The target was a BrnT family toxin from Phenylobacterium sp., possibly just one domain of it. Its site was a largely hydrophobic patch beside an exposed strand, and the binder was a nanobody, numbered here sequentially rather than by an antibody scheme.

Target: MSEQETSYFEWDEGKAELNLRKHGISFDDAAYALLGLALTQESSGYEETRFTSICIAEGRLIVVVWTPRDGAIRIISARAARTNERKQYDQAIGRSASARHIGLAKGRPTIG

Starting nanobody: EVQLVESGGGLVQAGGSLRLSCVASGITISNHLMAWYRQPPGNERDWVATIIQDVKDYADSVKGRFTVSRDNAKNTLYLQMNSLEPEDTATYYCWDGNTAIWGQGTLVTVSS

Structure prediction before any mutation:
């Protein structure tokens, strides 16, 4: 049963290490952020269906690229949101509700 | 026109059950990030549950009692609410993360 929750998300471990080194964002944190209040768009022009989600990790806006798999979510990359993406998120969702909710939902202290 | 319409709210005794529905029109939600939020009287809108594909997550306050699900054939999102408590009293809203659209809400009142 515990493996079931972690097996809903998958990724390449090498890419996860590279992403953490390059962007400072673990794929574990990206997975958790995806399940919060996220603004999601389908990406076109790829052979497989891909989605881009603007969401919150540890009080900061991030962008997660992912693709659906049979009963799972494969995380491809995660990076900090750019100014344009931050504005898009704020327009769609509204700042005050999102910030307060995310803090309470995590229940874990954040560093920095 | 794209719309999300919630239904199934009402008055229920503590310990009871309700199933909320959110019917989508003008869009297909089968691959969408969908969520339920609730707004208790006089309070901010709180996250309840999210579903992406078959991956589901819940606020701690409802975990084990509430279940989110989706019926793609009916283009409908559900929230099964069991073991209801007075603190679950709120207006419940459906959210489509891909279109950034909220439903109009359905009121749930739980009496002791």
């Amino acid at each position: 049963m515990s493996e079931q929750e972690t097996s809903y998300f998958e990724w390449d471990e090498g890419k996860a290490e590279l992403n953490l080194r390059k962007h400072g964002i673990s794929f574990d944190d990206a997975a958790y952020a995806l399940l919060g209040l996220a603004l999601t768009q389908e990406s076109s022009g790829y052979e497989e269906t891909r989605f881009t989600s603007i969401c919150i990790a540890e009080g900061r806006l991030i962008v997660v690229v992912w693709t659906p798999r049979d009963g799972a979510i494969r995380i491809i990359s995660a990076r900090a949101a750019r100014t344009n993406e931050r504005k898009q998120y704020d327009q769609a969702i509204g700042r005050s509700a999102s910030a307060r909710h995310i803090g309470l939902a995590k229940g874990r202290p954040t560093i920095g | 026109e794209v719309q999300l319409v919630e239904s199934g709210g009402g008055l229920v005794q503590a310990g009871g059950s309700l199933r909320l529905s959110c019917v989508a029109s003008g869009i297909t939600i089968s691959n969408h990030l969908m969520a339920w939020y609730r707004q208790p009287p006089g309070n901010e809108r709180d996250w309840v549950a999210t579903i992406i594909q078959d991956v589901k997550d819940y606020a701690d306050s409802v975990k084990g009692r509430f279940t989110v699900s989706r019926d793609n054939a009916k283009n409908t999102l559900y929230l099964q609410m069991n073991s209801l408590e007075p603190e679950d009293t709120a207006t419940y809203y459906c959210w489509d993360g891909n279109t950034a659209i909220w439903g109009q809400g359905t009121l749930v009142t739980v009496s002791s």

Initially, the nanobody's CDR2 covered target Tyr8, Phe9, Leu34, Leu35, Trp66 and Ile73, while CDR3 reached target Leu37, Ile93 and the strand at Thr40. None of these binders was made or assayed, so all structures and outcomes are predictions.

## Mutant 1

Asn31Asp with Val55Tyr was predicted to reduce binding relative to the incumbent, the best design so far. In the binder, Asn31 (CDR1) had grazed target Phe51, and Val55 (CDR2) had nestled against target Tyr8, Phe9 and Ile73. The mutant could not be placed reliably; tyrosine may have been too bulky.

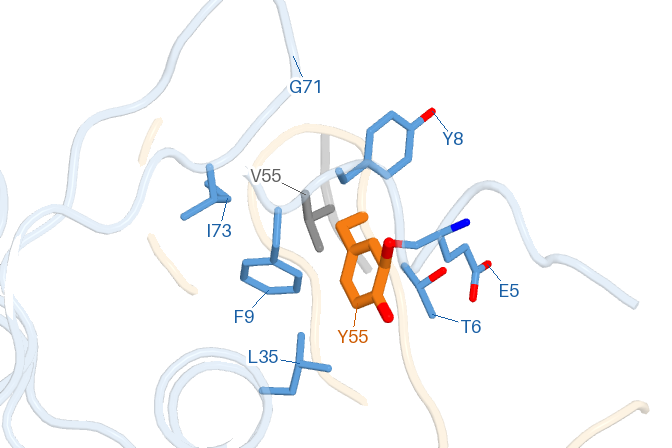
Val55Tyr near target Tyr8, Phe9 and Ile73, with the old side chain gray, the new one orange and target residues blue. Each close-up shows one of several predicted models, with close polar atoms joined by dashes; the text counts only contacts that most of the models share.

## Mutant 2

In a word, the prediction for Ile52Ser, Val55Pro and Asp57Gly was worse. Binder Ile52 had contacted target Leu34, Leu35, Trp66 and Ile73, and binder Asp57 had touched Leu35. No dependable pose emerged, plausibly because the mutations stripped hydrophobic surface from CDR2 and disturbed its backbone.

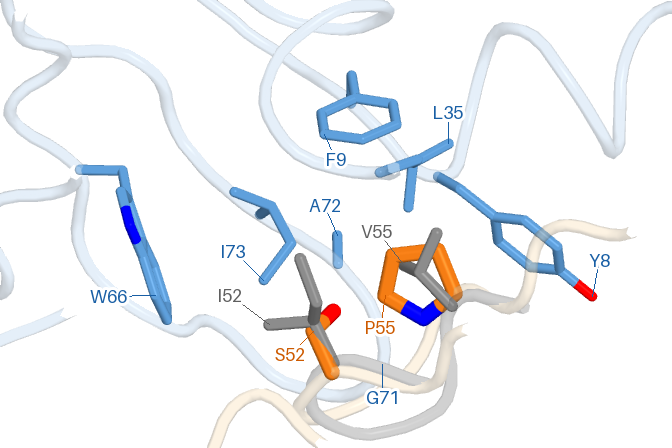
Val55Pro and Ile52Ser overlaid on the earlier pose, near target Leu35, Trp66 and Ile73.

## Mutant 3

The binder carrying Leu33Lys, Thr50Tyr and Val55Met showed a predicted loss of affinity. Its Leu33 (CDR1) had brushed target Leu34, Ala38 and Thr40, while Thr50 (CDR2) had hydrogen-bonded to the backbone of target Leu35. Tyrosine could hardly reproduce that geometry, though the uncertain pose left the cause open.

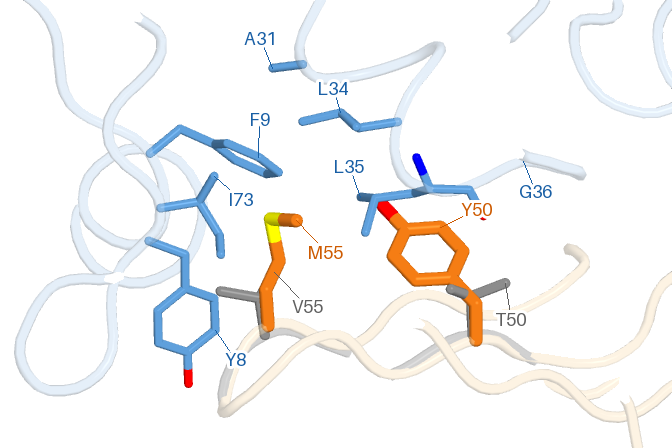
Val55Met and Thr50Tyr overlaid on the earlier pose, near target Phe9, Leu35 and Ile73.

## Mutant 4

Asn31Tyr, Val55Thr and Ala100Gly appeared detrimental to predicted binding, and gave no trustworthy complex. Binder Ala100 (CDR3) had lightly touched target Leu39 and Ala92. Threonine has valine's shape, but its hydroxyl may have suited the hydrophobic surroundings poorly.

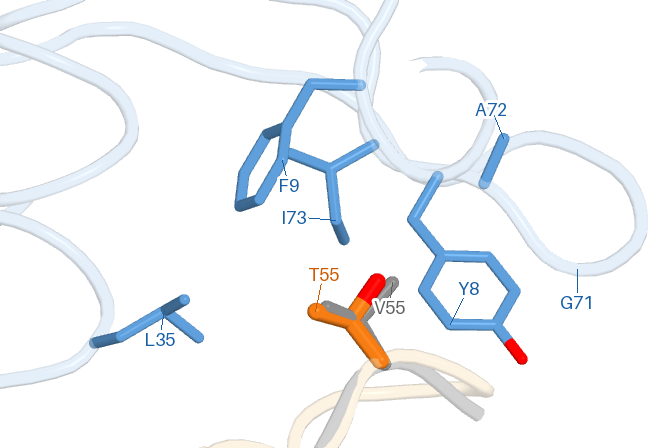
Val55Thr overlaid on the earlier pose, near target Tyr8, Phe9 and Ile73.

## Mutant 5

Thr50Leu with Asn98Thr reduced predicted binding. Leucine removed the hydroxyl from binder position 50, and threonine replaced a CDR3 asparagine that had rested against target Thr40. With the docking unresolved, neither could be singled out.

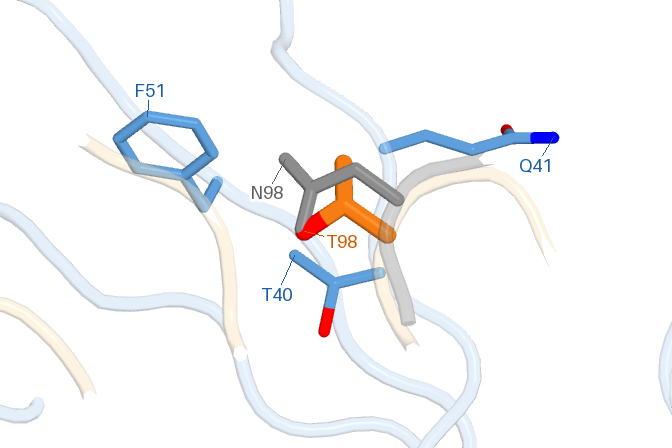
Asn98Thr overlaid on the earlier pose, near target Thr40, Gln41 and Phe51.

## Mutant 6

I would sum up the prediction for Ile52Thr with Trp95Tyr as worse. Binder Trp95 (CDR3) had lain against target Leu37 and Ile93. Both replacements were smaller and more polar, which may have cost hydrophobic contact, but there was no reliable pose to check.

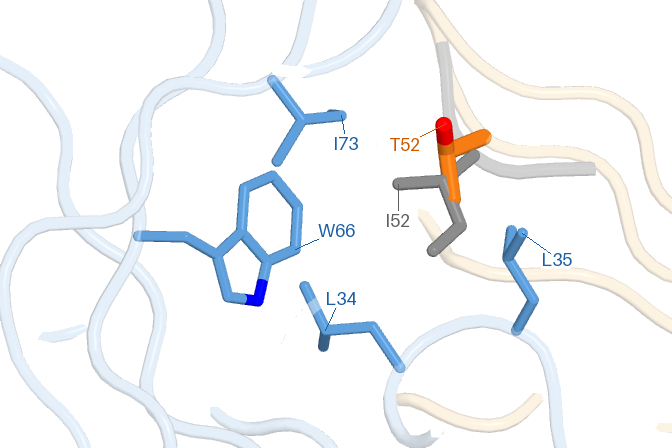
Ile52Thr overlaid on the earlier pose, near target Leu34, Leu35, Trp66 and Ile73.

## Mutant 7

With Val55Ile and Asp57Glu, the binder showed essentially no change in predicted affinity. As it shifted, its Ile55 gave up target Phe9 for Gly71 and Ala72, its longer Glu57 reached target Tyr8, and its framework Trp47 met target Leu35. These conservative swaps seemed merely to redistribute contacts, and the starting design remained the incumbent.

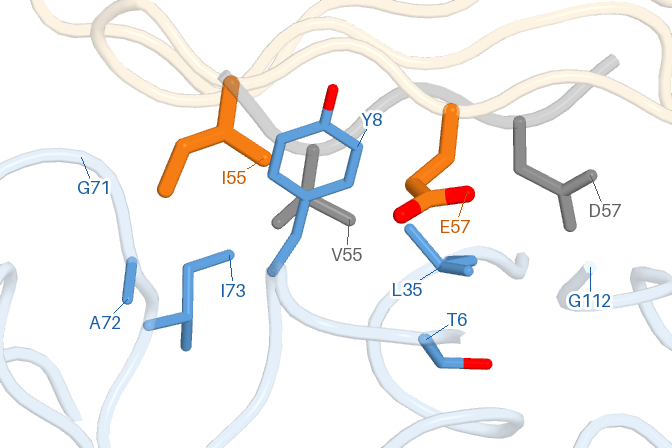
Val55Ile and Asp57Glu near target Tyr8, Leu35, Gly71 and Ile73.

## Mutant 8

Asn31Trp with Asn98Lys appeared harmful to modelled binding. The binder's asparagines near target Phe51 and Thr40 gave way to a large ring and a positive charge. No convincing complex formed, so crowding was only a guess.

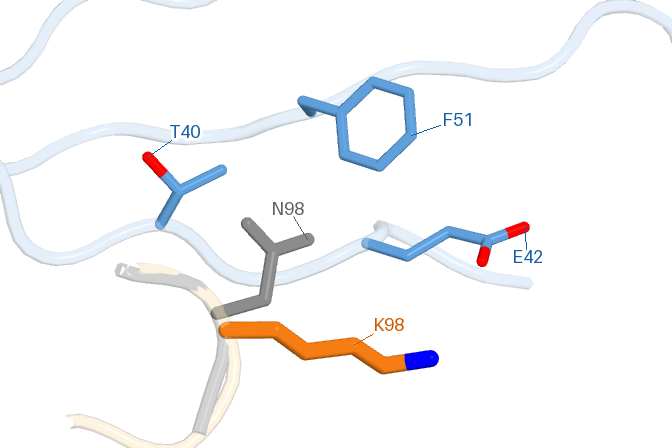
Asn98Lys overlaid on the earlier pose, near target Thr40, Glu42 and Phe51.

## Mutant 9

Leu33Phe, Thr50Ser and Asp54Trp lowered predicted binding and left the pose uncertain. Binder Asp54 (CDR2) had only skimmed target Tyr8 and Gly71. Serine kept a hydroxyl at position 50, but the missing methyl or either new ring could have hurt.

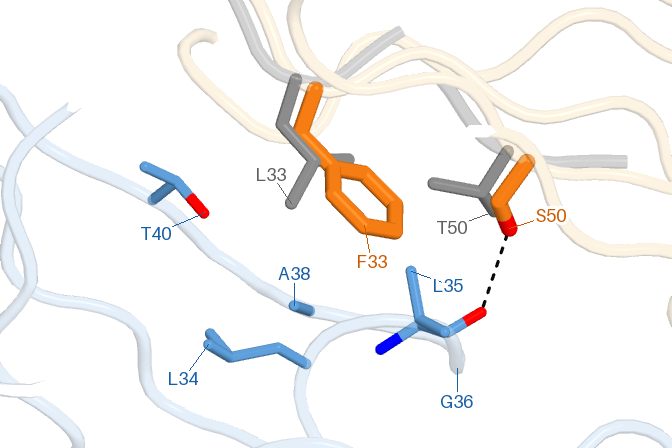
Leu33Phe and Thr50Ser near target Leu34, Leu35, Ala38 and Thr40.

## Mutant 10

The predicted verdict on Ile52Met, Asp57Ile and Asn98Phe was far better. In a shifted pose, binder Ile57 reached target Tyr8, Phe9 and Pro109 as well as Leu35. Binder Phe98 extended from target Thr40 to Gln41 and Phe51, and binder Gln53 also met Phe51. Meanwhile, Met52 kept only target Trp66 and Ile73, and Val55 lost Phe9.

Replacing two polar side chains with nonpolar ones beside aromatic target residues probably helped, although no mutation was tested alone. This became the incumbent.

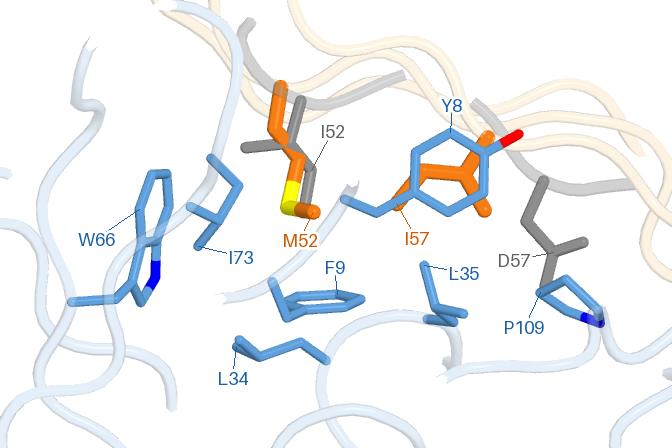
Ile52Met and Asp57Ile near target Tyr8, Phe9, Leu35, Trp66 and Ile73.

## Mutant 11

Against the new incumbent, the binder carrying Asn31Lys and Val55Leu showed a large predicted loss of affinity, with no credible pose. Its Val55 had fitted against target Tyr8, Gly71, Ala72 and Ile73. Leucine branches farther from the backbone and may have fitted badly, but the lysine near target Phe51 was equally suspect.

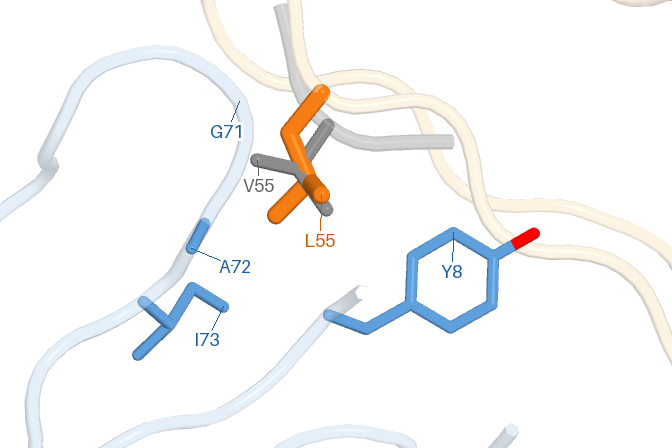
Val55Leu near target Tyr8, Gly71, Ala72 and Ile73.

## Mutant 12

Val55Ile, Ala59Val and Phe98Ser appeared inconsequential for predicted binding, so the incumbent stayed. Binder Ile55 traded target Tyr8 for Pro68, and Val59 kept the contact with target Gly107. Ser98 lost the ring's contacts but hydrogen-bonded to the target's Thr40 backbone, while binder Met52 moved from Ile73 to Phe51, which Gln53 released. Gains and losses may have cancelled.

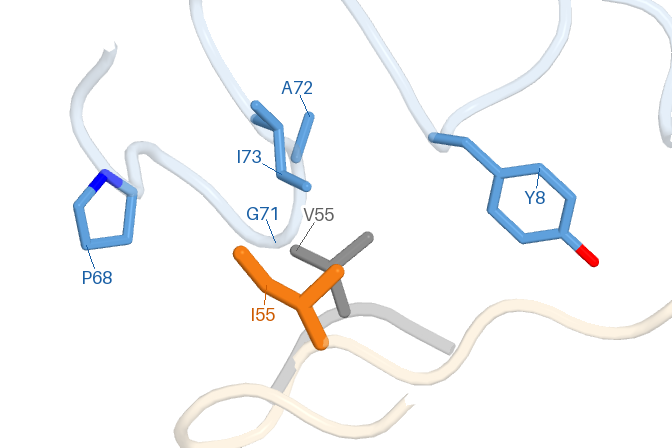
Val55Ile near target Tyr8, Pro68, Gly71 and Ile73.

## Mutant 13

Leu33Ala, Met52Ile and Ile57Phe weakened predicted binding. Binder Ala33 lost its hold on the target, whereas Ile52 kept methionine's partners. Phe57 exchanged target Tyr8 and Pro109 for Ser7, and binder Val55 also lost Tyr8. New contacts from binder Lys56 and Trp102 apparently did not compensate.

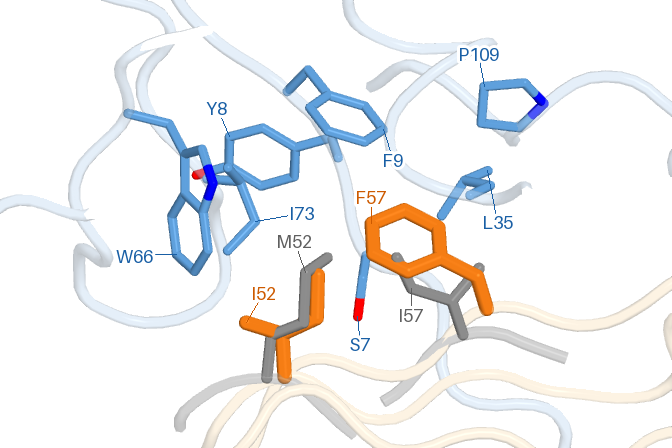
Ile57Phe and Met52Ile near target Ser7, Tyr8, Phe9 and Trp66.

## Mutant 14

For Lys56Gln, Ile57Pro and Phe98Ile, the one-word prediction was worse. Binder position 56 stayed marginal, Pro57 lost target Phe9 and Pro109, and Ile98 retained only Thr40. The reduced nonpolar coverage probably outweighed a new backbone hydrogen bond from binder Tyr58 to target Tyr8.

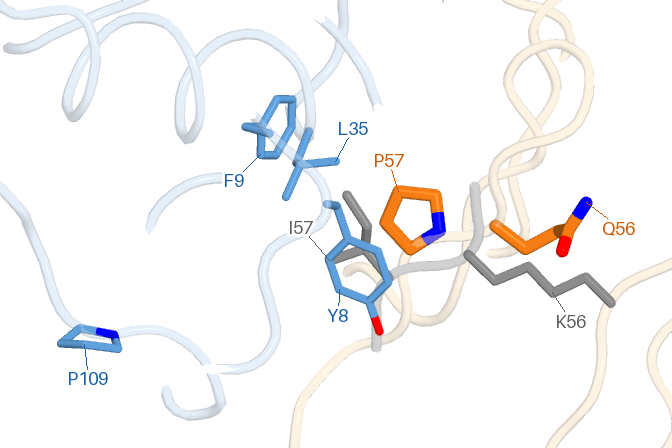
Ile57Pro and Lys56Gln near target Tyr8, Phe9, Leu35 and Pro109.

## Mutant 15

The binder with Asn31Tyr and Thr50Ile showed a steep drop in predicted affinity. Its Tyr31 only grazed target Glu42 and Phe51, and Ile50 touched Leu35 as threonine had, by now without a hydrogen bond. Binder Trp95 lost target Ala38, but such small changes did not explain the drop.

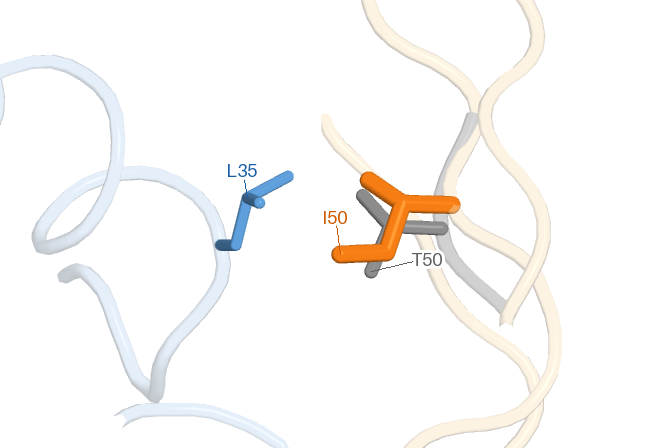
Thr50Ile beside target Leu35.

## Mutant 16

Leu33Glu, Tyr58Leu and Gly97Ala appeared beneficial to predicted binding. Binder Glu33 replaced leucine's glancing contacts with a hydrogen bond to target Thr40. Leu58 stayed peripheral, Ala97 preserved glycine's backbone bond to Thr40, and Trp95 lost target Ala38. The new bond was a plausible contributor, as was alanine stiffening CDR3. All three were carried forward.

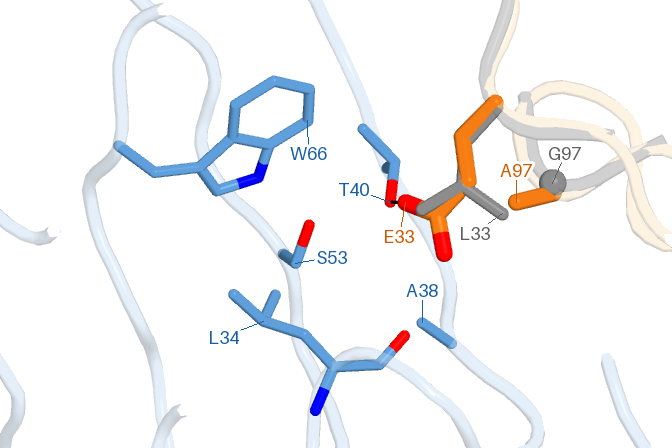
Leu33Glu and Gly97Ala near target Leu34, Ala38 and Thr40.

## Mutant 17

Ser30Gly with Trp95Tyr improved predicted binding. Binder position 30 (CDR1) made no lasting target contact before or after. Tyr95 kept target Leu37 and gave up Ile93, but hydrogen-bonded to the backbone of Ala38, likely through its hydroxyl. Both mutations were kept. The same tyrosine had featured in mutant 6, so that loss may have reflected Ile52Thr or the different background.

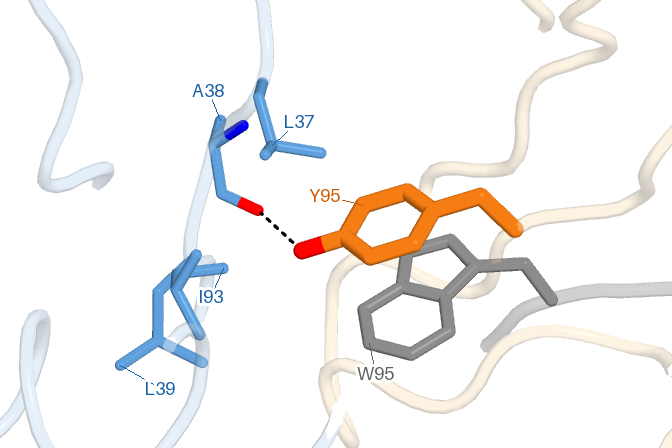
Trp95Tyr near target Leu37, Ala38 and Ile93.

## The overall best

Mutant 17 was the best design, with a confidently modelled interface and far better predicted binding than the start. It carried Ser30Gly, Leu33Glu, Ile52Met, Asp57Ile, Tyr58Leu, Trp95Tyr, Gly97Ala and Asn98Phe.

Final nanobody: EVQLVESGGGLVQAGGSLRLSCVASGITIGNHEMAWYRQPPGNERDWVATIMQDVKILADSVKGRFTVSRDNAKNTLYLQMNSLEPEDTATYYCYDAFTAIWGQGTLVTVSS

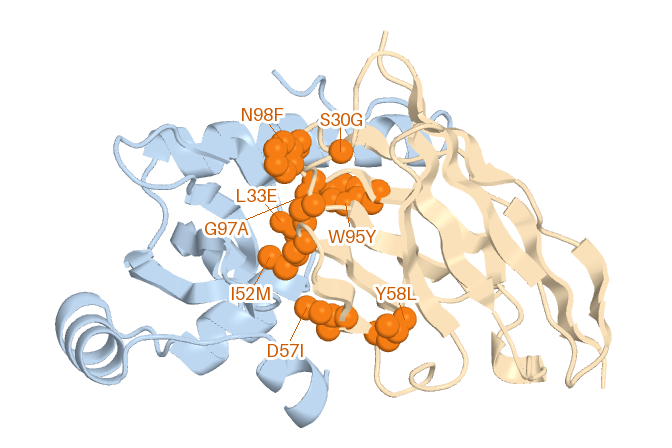
The final complex, with the target pale blue, the binder pale orange and side chains that differ from the start as orange spheres.

## What this target wanted

The predictions favored nonpolar CDR2 side chains over the hydrophobic patch: binder Met52 against target Leu34, Trp66 and Ile73, valine or isoleucine at 55 against Gly71 through Ile73, and Ile57 against Tyr8, Phe9 and Leu35. Binder Phe98 covered target Thr40 and Phe51, although serine was tolerated there in one combination.

Along the target's strand and adjoining loop, they favored hydrogen bonds: binder Glu33 and the Ala97 backbone to Thr40, Asn31 to Glu42, Tyr95 to Ala38, and framework Tyr37 to Leu37.

The changes to avoid were replacing binder Asn31 or Thr50, small polar residues at 52, anything tried at 55 other than isoleucine, and phenylalanine or proline at 57. Each occurred only in mutants with weaker predicted binding, but always alongside other mutations, so these warnings remained inferences.